Scientist: The target is a homeodomain-like domain from Alteromonadales.

Target sequence: MEKLQTTDSRCLARRENNAQKRIRLLALAHFSEGHNRSEISNILKVSRTSINKWVSDFLERGLVGLEHKTSLVDLPP

Starting nanobody, numbered sequentially along the chain: QVQLVESGGRLVQTGGSLRLSCAASGDGVSTMILGWFRQAPGKEREFVAAINKNGDDTYYADSVAGRFTISRDNAKNTVALQMNSLKPEDTAIYYCAATPPSAFSRSDYYWGQGTQVTVSS

The two are predicted to dock like this:
């Protein structure tokens, strides 16, 4: 059986230049280590609401769920 | 090797309650997030609930929040889903899932074979 080949979220975070994506990967690293959302919020100084969303996205789709919500049209803000 | 076996699915009436159970076994399962997904006919498998490895944090889909409760017993490596106030739209095959900490996509999750829940009007 093929062993599960996954990328460590902490390693991905260290290589990520986008600060917003980096913090999301760090949140998942702490989550994978067993920290609850309150602990992650305190460690990273981000809201519990953000942690809830990022972890829920991961739970629903895996690490691919942290990709920017894709629009087929890149519109300026 | 992780194996997941669901039980408890059956026919219930609208407004009723049902408890699903999942026995998890295999190396590393105690370090994984355990959860439940469901798939209704003609729809994609959707997330229902998850519980972290320590059992002290839970996550729910909006459609079930306040009605469903997930719990786990790490001594027995089981996860349960208590479903209250059931609606016909809860009708689905319910799958137990174990998520390795660094899973890239849902294809990396371990899945049970599923248990059918049917909620009649």
């Amino acid at each position: 059986m093929e062993k599960l080949q996954t990328t460590d979220s902490r390693c991905l975070a260290r290589r990520e230049n986008n600060a917003q994506k980096r913090i999301r990967l760090l949140a998942l690293a702490h989550f994978s280590e067993g920290h609850n959302r309150s602990e992650i919020s305190n460690i990273l100084k981000v809201s519990r609401t953000s942690i809830n969303k990022w972890v829920s996205d991961f739970l629903e789709r895996g690490l691919v769920g942290l990709e920017h919500k894709t629009s087929l049209v890149d519109l300026p803000p | 090797q992780v194996q997941l076996v669901e039980s408890g699915g059956r026919l219930v009436q609208t407004g009723g309650s049902l408890r699903l159970s999942c026995a998890a076994s295999g190396d590393g399962v105690s370090t994984m997030i355990l959860g439940w997904f469901r798939q209704a006919p003609g729809k994609e498998r959707e997330f229902v609930a998850a519980i972290n490895k320590n059992g002290d944090d839970t996550y729910y889909a909006d459609s079930v929040a306040g009605r469903f409760t997930i719990s786990r017993d790490n001594a027995k490596n089981t996860v349960a889903l208590q479903m209250n106030s059931l609606k016909p739209e809860d009708t689905a095959i319910y799958y137990c899932a174990a998520t390795p900490p660094s899973a890239f996509s849902r294809s990396d999750y371990y899945w049970g074979q599923g248990t059918q829940v049917t909620v009649s009007s």

All structures, and every gain, loss or lack of effect, are computed estimates rather than measurements.

The first step is p.Lys53Gly/p.Ser102Tyr. Binder Lys53 in CDR2 rests against target Gly34, and Ser102 in CDR3 grazes the target's Thr7 to Ser9 stretch and Leu63. What happens?

Colleague: The variant is a poorer predicted binder, so we keep the starting design. It cannot be placed reliably on the target. Glycine may loosen CDR2, or tyrosine may crowd its neighbours.

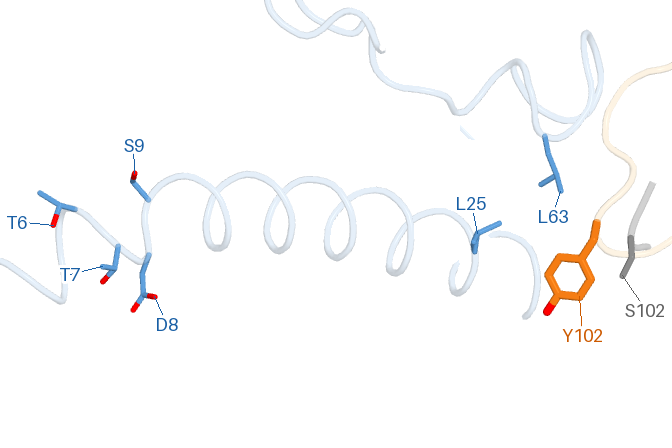
Binder p.Ser102Tyr near target Thr7, Asp8, Ser9 and Leu63, with the old side chain gray, the new one orange and target residues blue. Here and below, any dashes link polar atoms that lie close in one sampled model; the description keeps to bonds found in a majority of the models.

Scientist: What about p.Arg106Leu? This CDR3 arginine lies against target Glu60 and Arg61 and hydrogen-bonds to the Glu60 backbone.

Colleague: It is predicted to strengthen binding and becomes the best design so far. Leucine gives up Glu60 but stays against Arg61. It may relieve repulsion between the arginines while covering the nonpolar stem of the target's side chain.

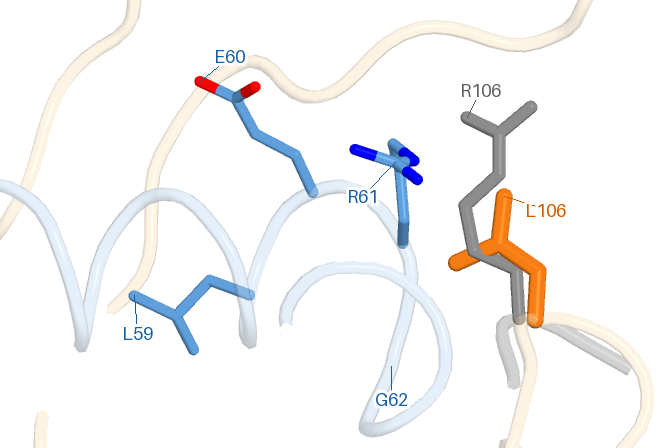
Binder p.Arg106Leu beside target Glu60 and Arg61.

Scientist: Next is p.Asn52Tyr/p.Asp57Trp, in CDR2. Binder Asn52 touches target Phe31. Asp57 contacts target Asn36 and Arg37, forming both a salt bridge and a backbone hydrogen bond with that arginine.

Colleague: This is expected to hurt badly, and the pair is dropped. No dependable binding arrangement emerges. Tryptophan cannot form the salt bridge, and both rings may be too bulky here.

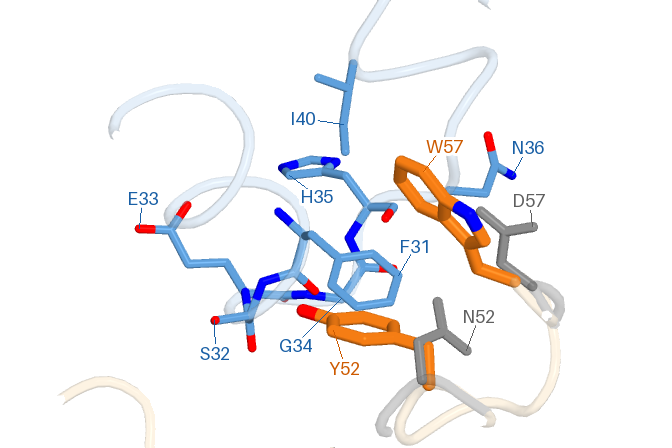
Binder p.Asn52Tyr/p.Asp57Trp laid onto the earlier pose, near target Phe31 to Asn36.

Scientist: And p.Ala50Leu/p.Pro100Ile/p.Ser105Gly? Ala50 in CDR2 meets target Leu59. In CDR3, Pro100 brushes target Phe58, and Ser105 skims target Arg61 and Gly62.

Colleague: The modelled interface deteriorates sharply, so none is kept. The binder's position becomes uncertain. Leucine might overfill the space by Leu59, while removing proline and adding glycine could make CDR3 floppier.

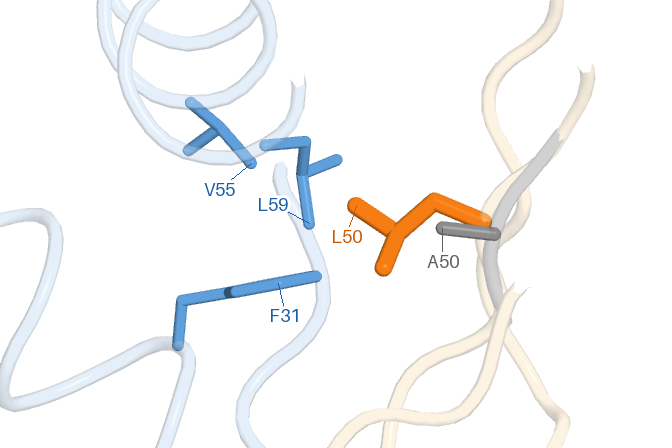
Binder p.Ala50Leu laid onto the earlier pose, near target Phe31, Val55 and Leu59.

Scientist: Then comes p.Ile33Thr/p.Ser102Asn/p.Phe104Tyr. Ile33 in CDR1 touches target Phe31 and Leu59, and Ser102 just reaches target Leu63. Phe104 in CDR3 leans on target Val64 and makes backbone-to-backbone hydrogen bonds with Leu63 and Val64.

Colleague: That gives a better predicted binder, and all three carry forward. Thr33 retains only Phe31, Tyr104 preserves the phenylalanine's contacts, and Asn102 meets target Asp8 and hydrogen-bonds to Ser9. Binder Pro101 eases away from target Ser32. The new polar contact may help, but no substitution can be credited alone.

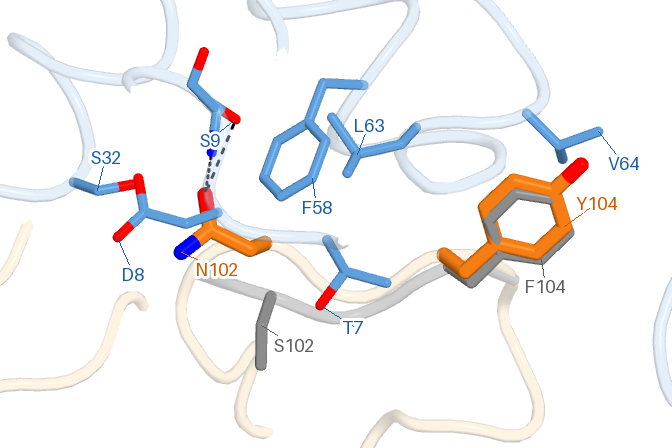
Binder p.Ser102Asn/p.Phe104Tyr near target Asp8, Ser9, Leu63 and Val64, with the old binder laid onto the new pose.

Scientist: How does p.Asp57Glu fare? It lengthens the binder side chain that pairs with target Arg37, keeping its charge.

Colleague: It is predicted to weaken binding greatly, so aspartate stays. Glutamate makes the same contacts with Asn36 and Arg37, salt bridge included, though binder Ala50 loses target Leu59. The contacts hardly explain so large a drop. Perhaps the extra methylene displaces CDR2.

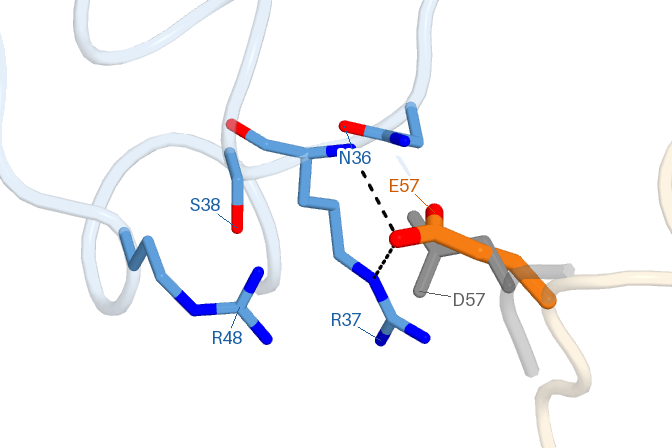
Binder p.Asp57Glu beside target Asn36 and Arg37.

Scientist: Consider p.Thr31Arg/p.Pro101Ala. Thr31 in CDR1 has no persistent target contact, and Pro101 in CDR3 only grazes target Ser32.

Colleague: The modelled interface improves, making this the best design so far. Arg31 has no lasting contact either, and Ala101 lightly touches target Ser32 and Phe58. Elsewhere, binder Lys53 gains a hydrogen bond to the backbone of target Glu33. The effect may be indirect, through the loops settling differently.

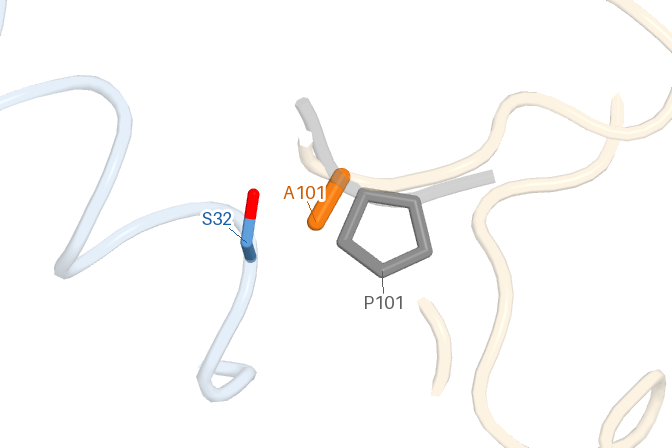
Binder p.Pro101Ala beside target Ser32.

Scientist: What of p.Asn54Ser/p.Asn102Gly? Asn54 in CDR2 hydrogen-bonds to the backbone of target Gly34, while Asn102 by now merely brushes target Leu63.

Colleague: The pair is expected to hurt, and both asparagines remain. Ser54 only skims Gly34, and Gly102 has faint contacts with target Ser9, Phe58 and Leu63. Serine may be too short to keep the hydrogen bond, and glycine could also loosen CDR3.

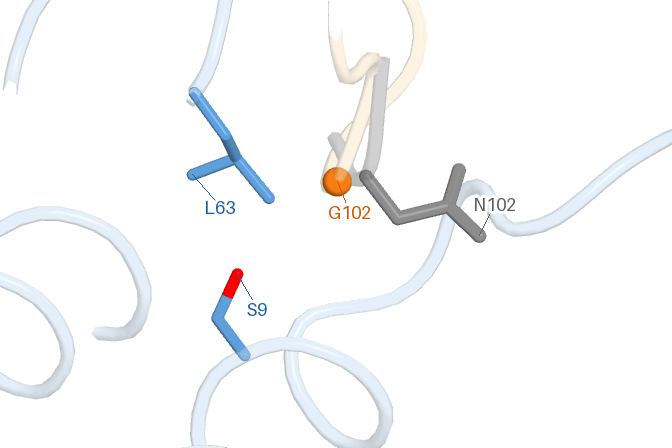
Binder p.Asn102Gly near target Ser9 and Leu63, with the old binder laid onto the new pose.

Scientist: Now p.Thr58Arg/p.Ala101Ile/p.Ala103Ser. The backbone of Thr58 in CDR2 hydrogen-bonds to target Arg37. In CDR3, Ala101 grazes target Ser32 and Phe58, and Ala103 pairs its backbone with that of target Leu63.

Colleague: This is a much poorer predicted binder and is set aside. Arg58 keeps the backbone bond, but the binder shifts. Ser103 loses Leu63 and only brushes target Ser32, Ile101 skims Ser32 and Glu33, and binder Thr99 leaves target Phe58. Larger side chains may push CDR3 out of register.

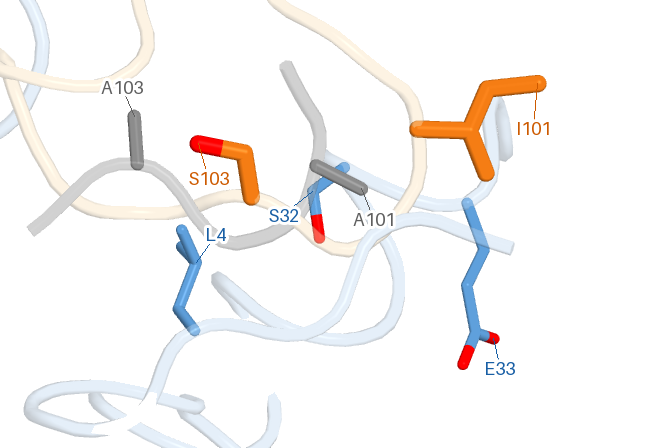
Binder p.Ala101Ile/p.Ala103Ser near target Leu4, Ser32 and Glu33, with the old binder laid onto the new pose.

Scientist: And p.Tyr104Leu/p.Tyr109Gly, in CDR3? Besides its backbone pairing, Tyr104 now touches target Leu63, Val64 and Glu67, hydrogen-bonding to the glutamate. Tyr109 lies over target Gly62 and hydrogen-bonds to the backbone of Phe58, Leu59 and Gly62.

Colleague: Predicted binding weakens severely, so both tyrosines stay. The modelled complex is too uncertain to read. Glycine removes the side chain that reaches the target backbone at a helix end, a plausible cause, though Leu104 may contribute.

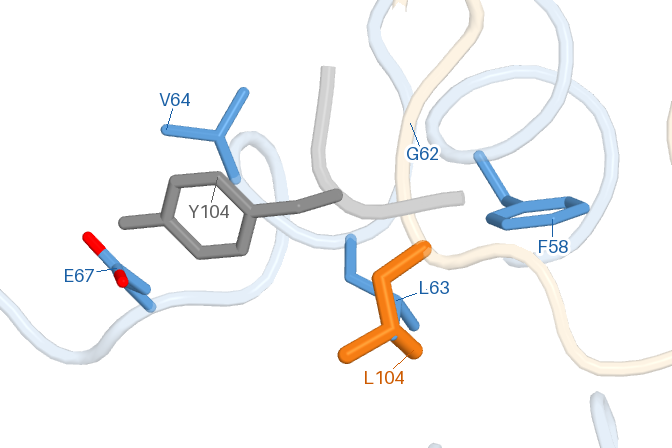
Binder p.Tyr104Leu laid onto the earlier pose, near target Leu63, Val64 and Glu67.

Scientist: Take p.Tyr59His/p.Tyr104Thr/p.Ser105Asn. Tyr59 in CDR2 nestles among target Phe31, Arg37, Asn52, Val55 and Leu59. Tyr104 holds the contacts just described, and Ser105 brushes target Arg61, Gly62 and Val64.

Colleague: The modelled interface deteriorates greatly, and the set is discarded. There is no trustworthy placement. Histidine, smaller and more polar, may fill that largely hydrophobic patch poorly, but the CDR3 substitutions could matter too.

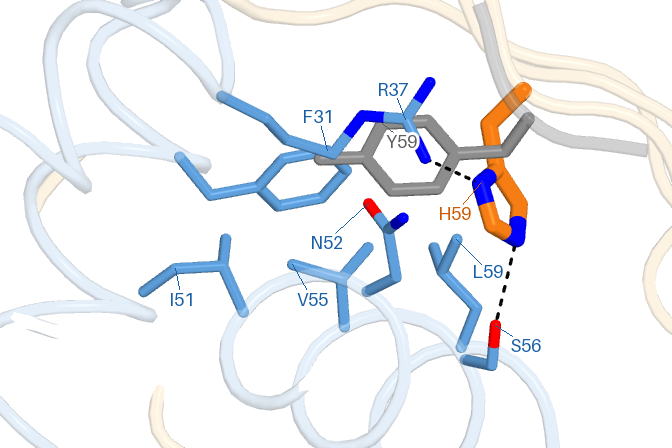
Binder p.Tyr59His among target Phe31, Arg37, Asn52, Val55 and Leu59.

Scientist: What does p.Asp57Ser do? It puts a small hydroxyl side chain where the binder's carboxylate meets target Asn36 and Arg37.

Colleague: It is expected to hurt a great deal and is not adopted. The binder finds no reliable position. A neutral hydroxyl apparently cannot stand in for the charged partner of Arg37.

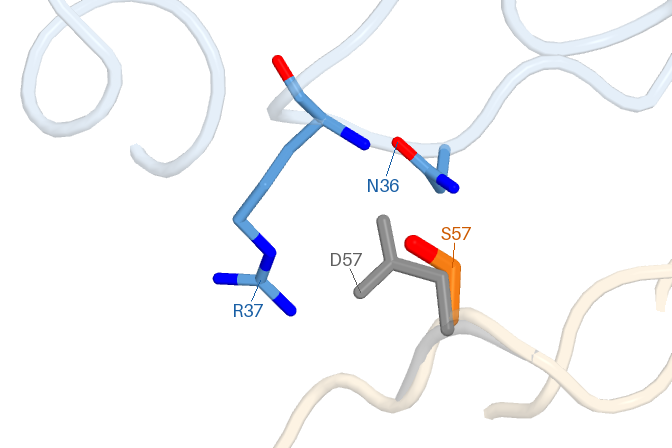
Binder p.Asp57Ser laid onto the earlier pose, beside target Asn36 and Arg37.

Scientist: And p.Asp57Ala, leaving only a methyl group facing those same target residues?

Colleague: That is a far poorer predicted binder, so Asp57 is retained. Its placement is again unresolved. Alanine offers neither charge nor side-chain hydrogen bonding. Together with the serine and glutamate results, this suggests the site needs both aspartate's charge and its short reach.

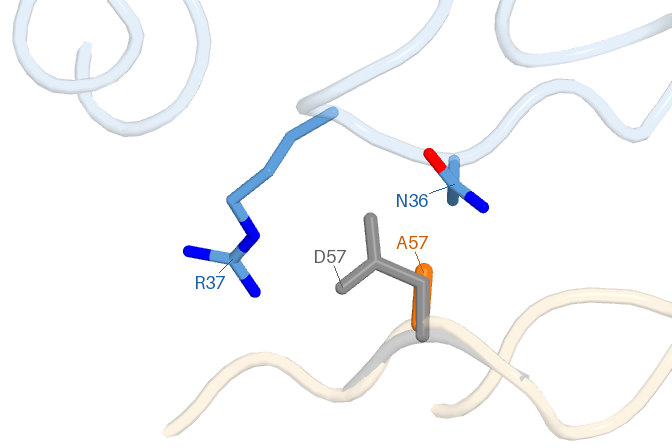
Binder p.Asp57Ala laid onto the earlier pose, beside target Asn36 and Arg37.

Scientist: Next, p.Met32Tyr. This CDR1 methionine has no consistent contact with the target.

Colleague: The substitution is predicted to strengthen binding and joins the best design so far. Tyr32 makes no steady contact either. Binder Lys53 loses its bond to target Glu33, and Tyr104 stops resting on target Leu63. The contacts don't explain the gain, though the ring might support the binder's own loops.

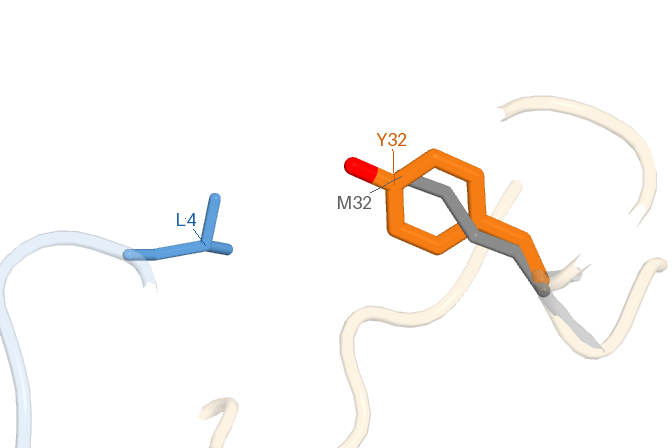
Binder p.Met32Tyr with target Leu4, the old binder laid onto the new pose.

Scientist: How about p.Tyr104Gln? The binder's tyrosine currently leans on target Val64 and pairs its backbone with Leu63 and Val64.

Colleague: Predicted binding is essentially unchanged, and tyrosine stays. Glutamine preserves the backbone bonds and rests on Leu63 instead of Val64. This position probably works mainly through its backbone, so losing the ring need not be what spoiled the earlier combinations.

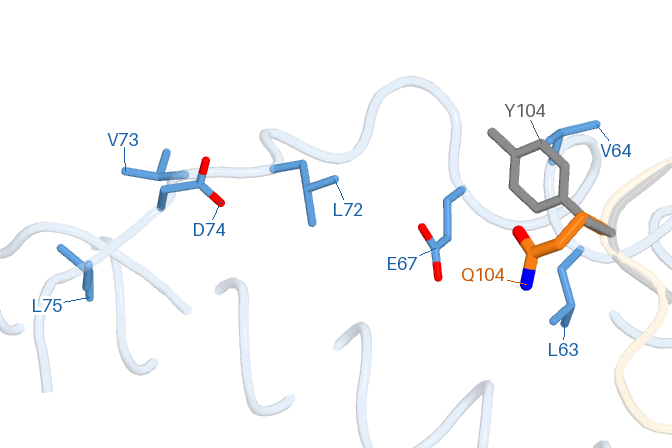
Binder p.Tyr104Gln near target Leu63, Val64 and Glu67.

Scientist: And p.Asp56Ser/p.Thr99Ile? Asp56 in CDR2 lightly touches target Gly34 and Asn36, and Thr99 in CDR3 sits against target Phe58.

Colleague: The modelled interface improves, and both are kept. Ser56 hydrogen-bonds to the Gly34 backbone, and Ile99 stays on Phe58. Binder Asn52 gains hydrogen bonds to the backbone of target Phe31 and His35, and Asn54 closes against Gly34. Some packing is lost: binder Phe37 with target Glu60, Lys53 with Gly34, and Asp57 with Arg37, although the salt bridge survives. Serine may let CDR2 fit the target loop better, and isoleucine may suit the aromatic ring, but their shares can't be separated.

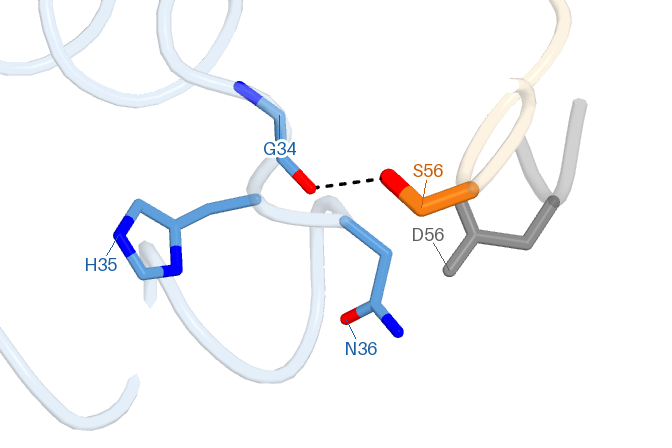
Binder p.Asp56Ser beside target Gly34, His35 and Asn36.

Scientist: Which design comes out best overall?

Colleague: That last one, a far better predicted binder than the start, with a confidently modelled interface. It carries p.Thr31Arg/p.Met32Tyr/p.Ile33Thr/p.Asp56Ser/p.Thr99Ile/p.Pro101Ala/p.Ser102Asn/p.Phe104Tyr/p.Arg106Leu.

Final sequence: QVQLVESGGRLVQTGGSLRLSCAASGDGVSRYTLGWFRQAPGKEREFVAAINKNGSDTYYADSVAGRFTISRDNAKNTVALQMNSLKPEDTAIYYCAAIPANAYSLSDYYWGQGTQVTVSS

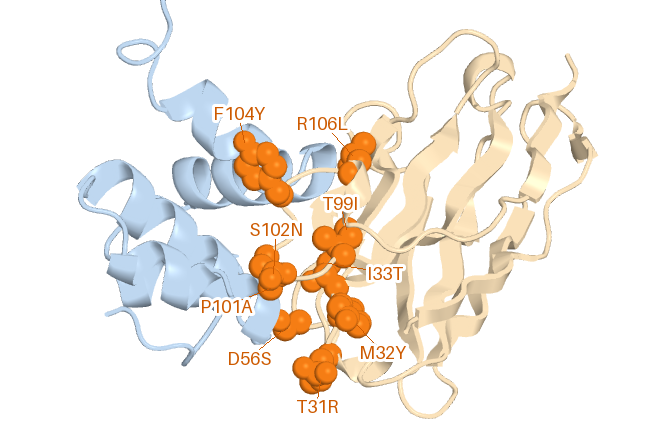
The whole final complex, with the target pale blue, the binder pale orange and side chains that differ from the start as orange spheres.

Scientist: So what does this target want from a binder?

Colleague: In CDR2, the predictions most clearly favor aspartate at binder position 57, paired with target Arg37. Small polar residues, Asn52, Asn54 and Ser56, hydrogen-bond to the target backbone at Phe31, Gly34 and His35. Binder Tyr59 covers the hydrophobic patch of target Phe31, Val55 and Leu59, helped by Thr33, Ala50 and framework Phe47.

In CDR3, they favor keeping the backbone of Ala103 and Tyr104 paired with target Leu63 and Val64, with glutamine also tolerated at 104. Binder Tyr109 anchors the helix end around target Gly62, Ile99 gives target Phe58 a nonpolar partner, and leucine is preferred to arginine at 106, beside target Arg61. Tyrosine at binder position 32 is favored despite making no steady contact.

The predictions argue against replacing binder Asp57, even with glutamate. More tentatively, since these substitutions appear only in combinations, they discourage bulk at binder positions 50, 52 and 101, glycine in the contact loops, and giving up Tyr59 or Tyr109.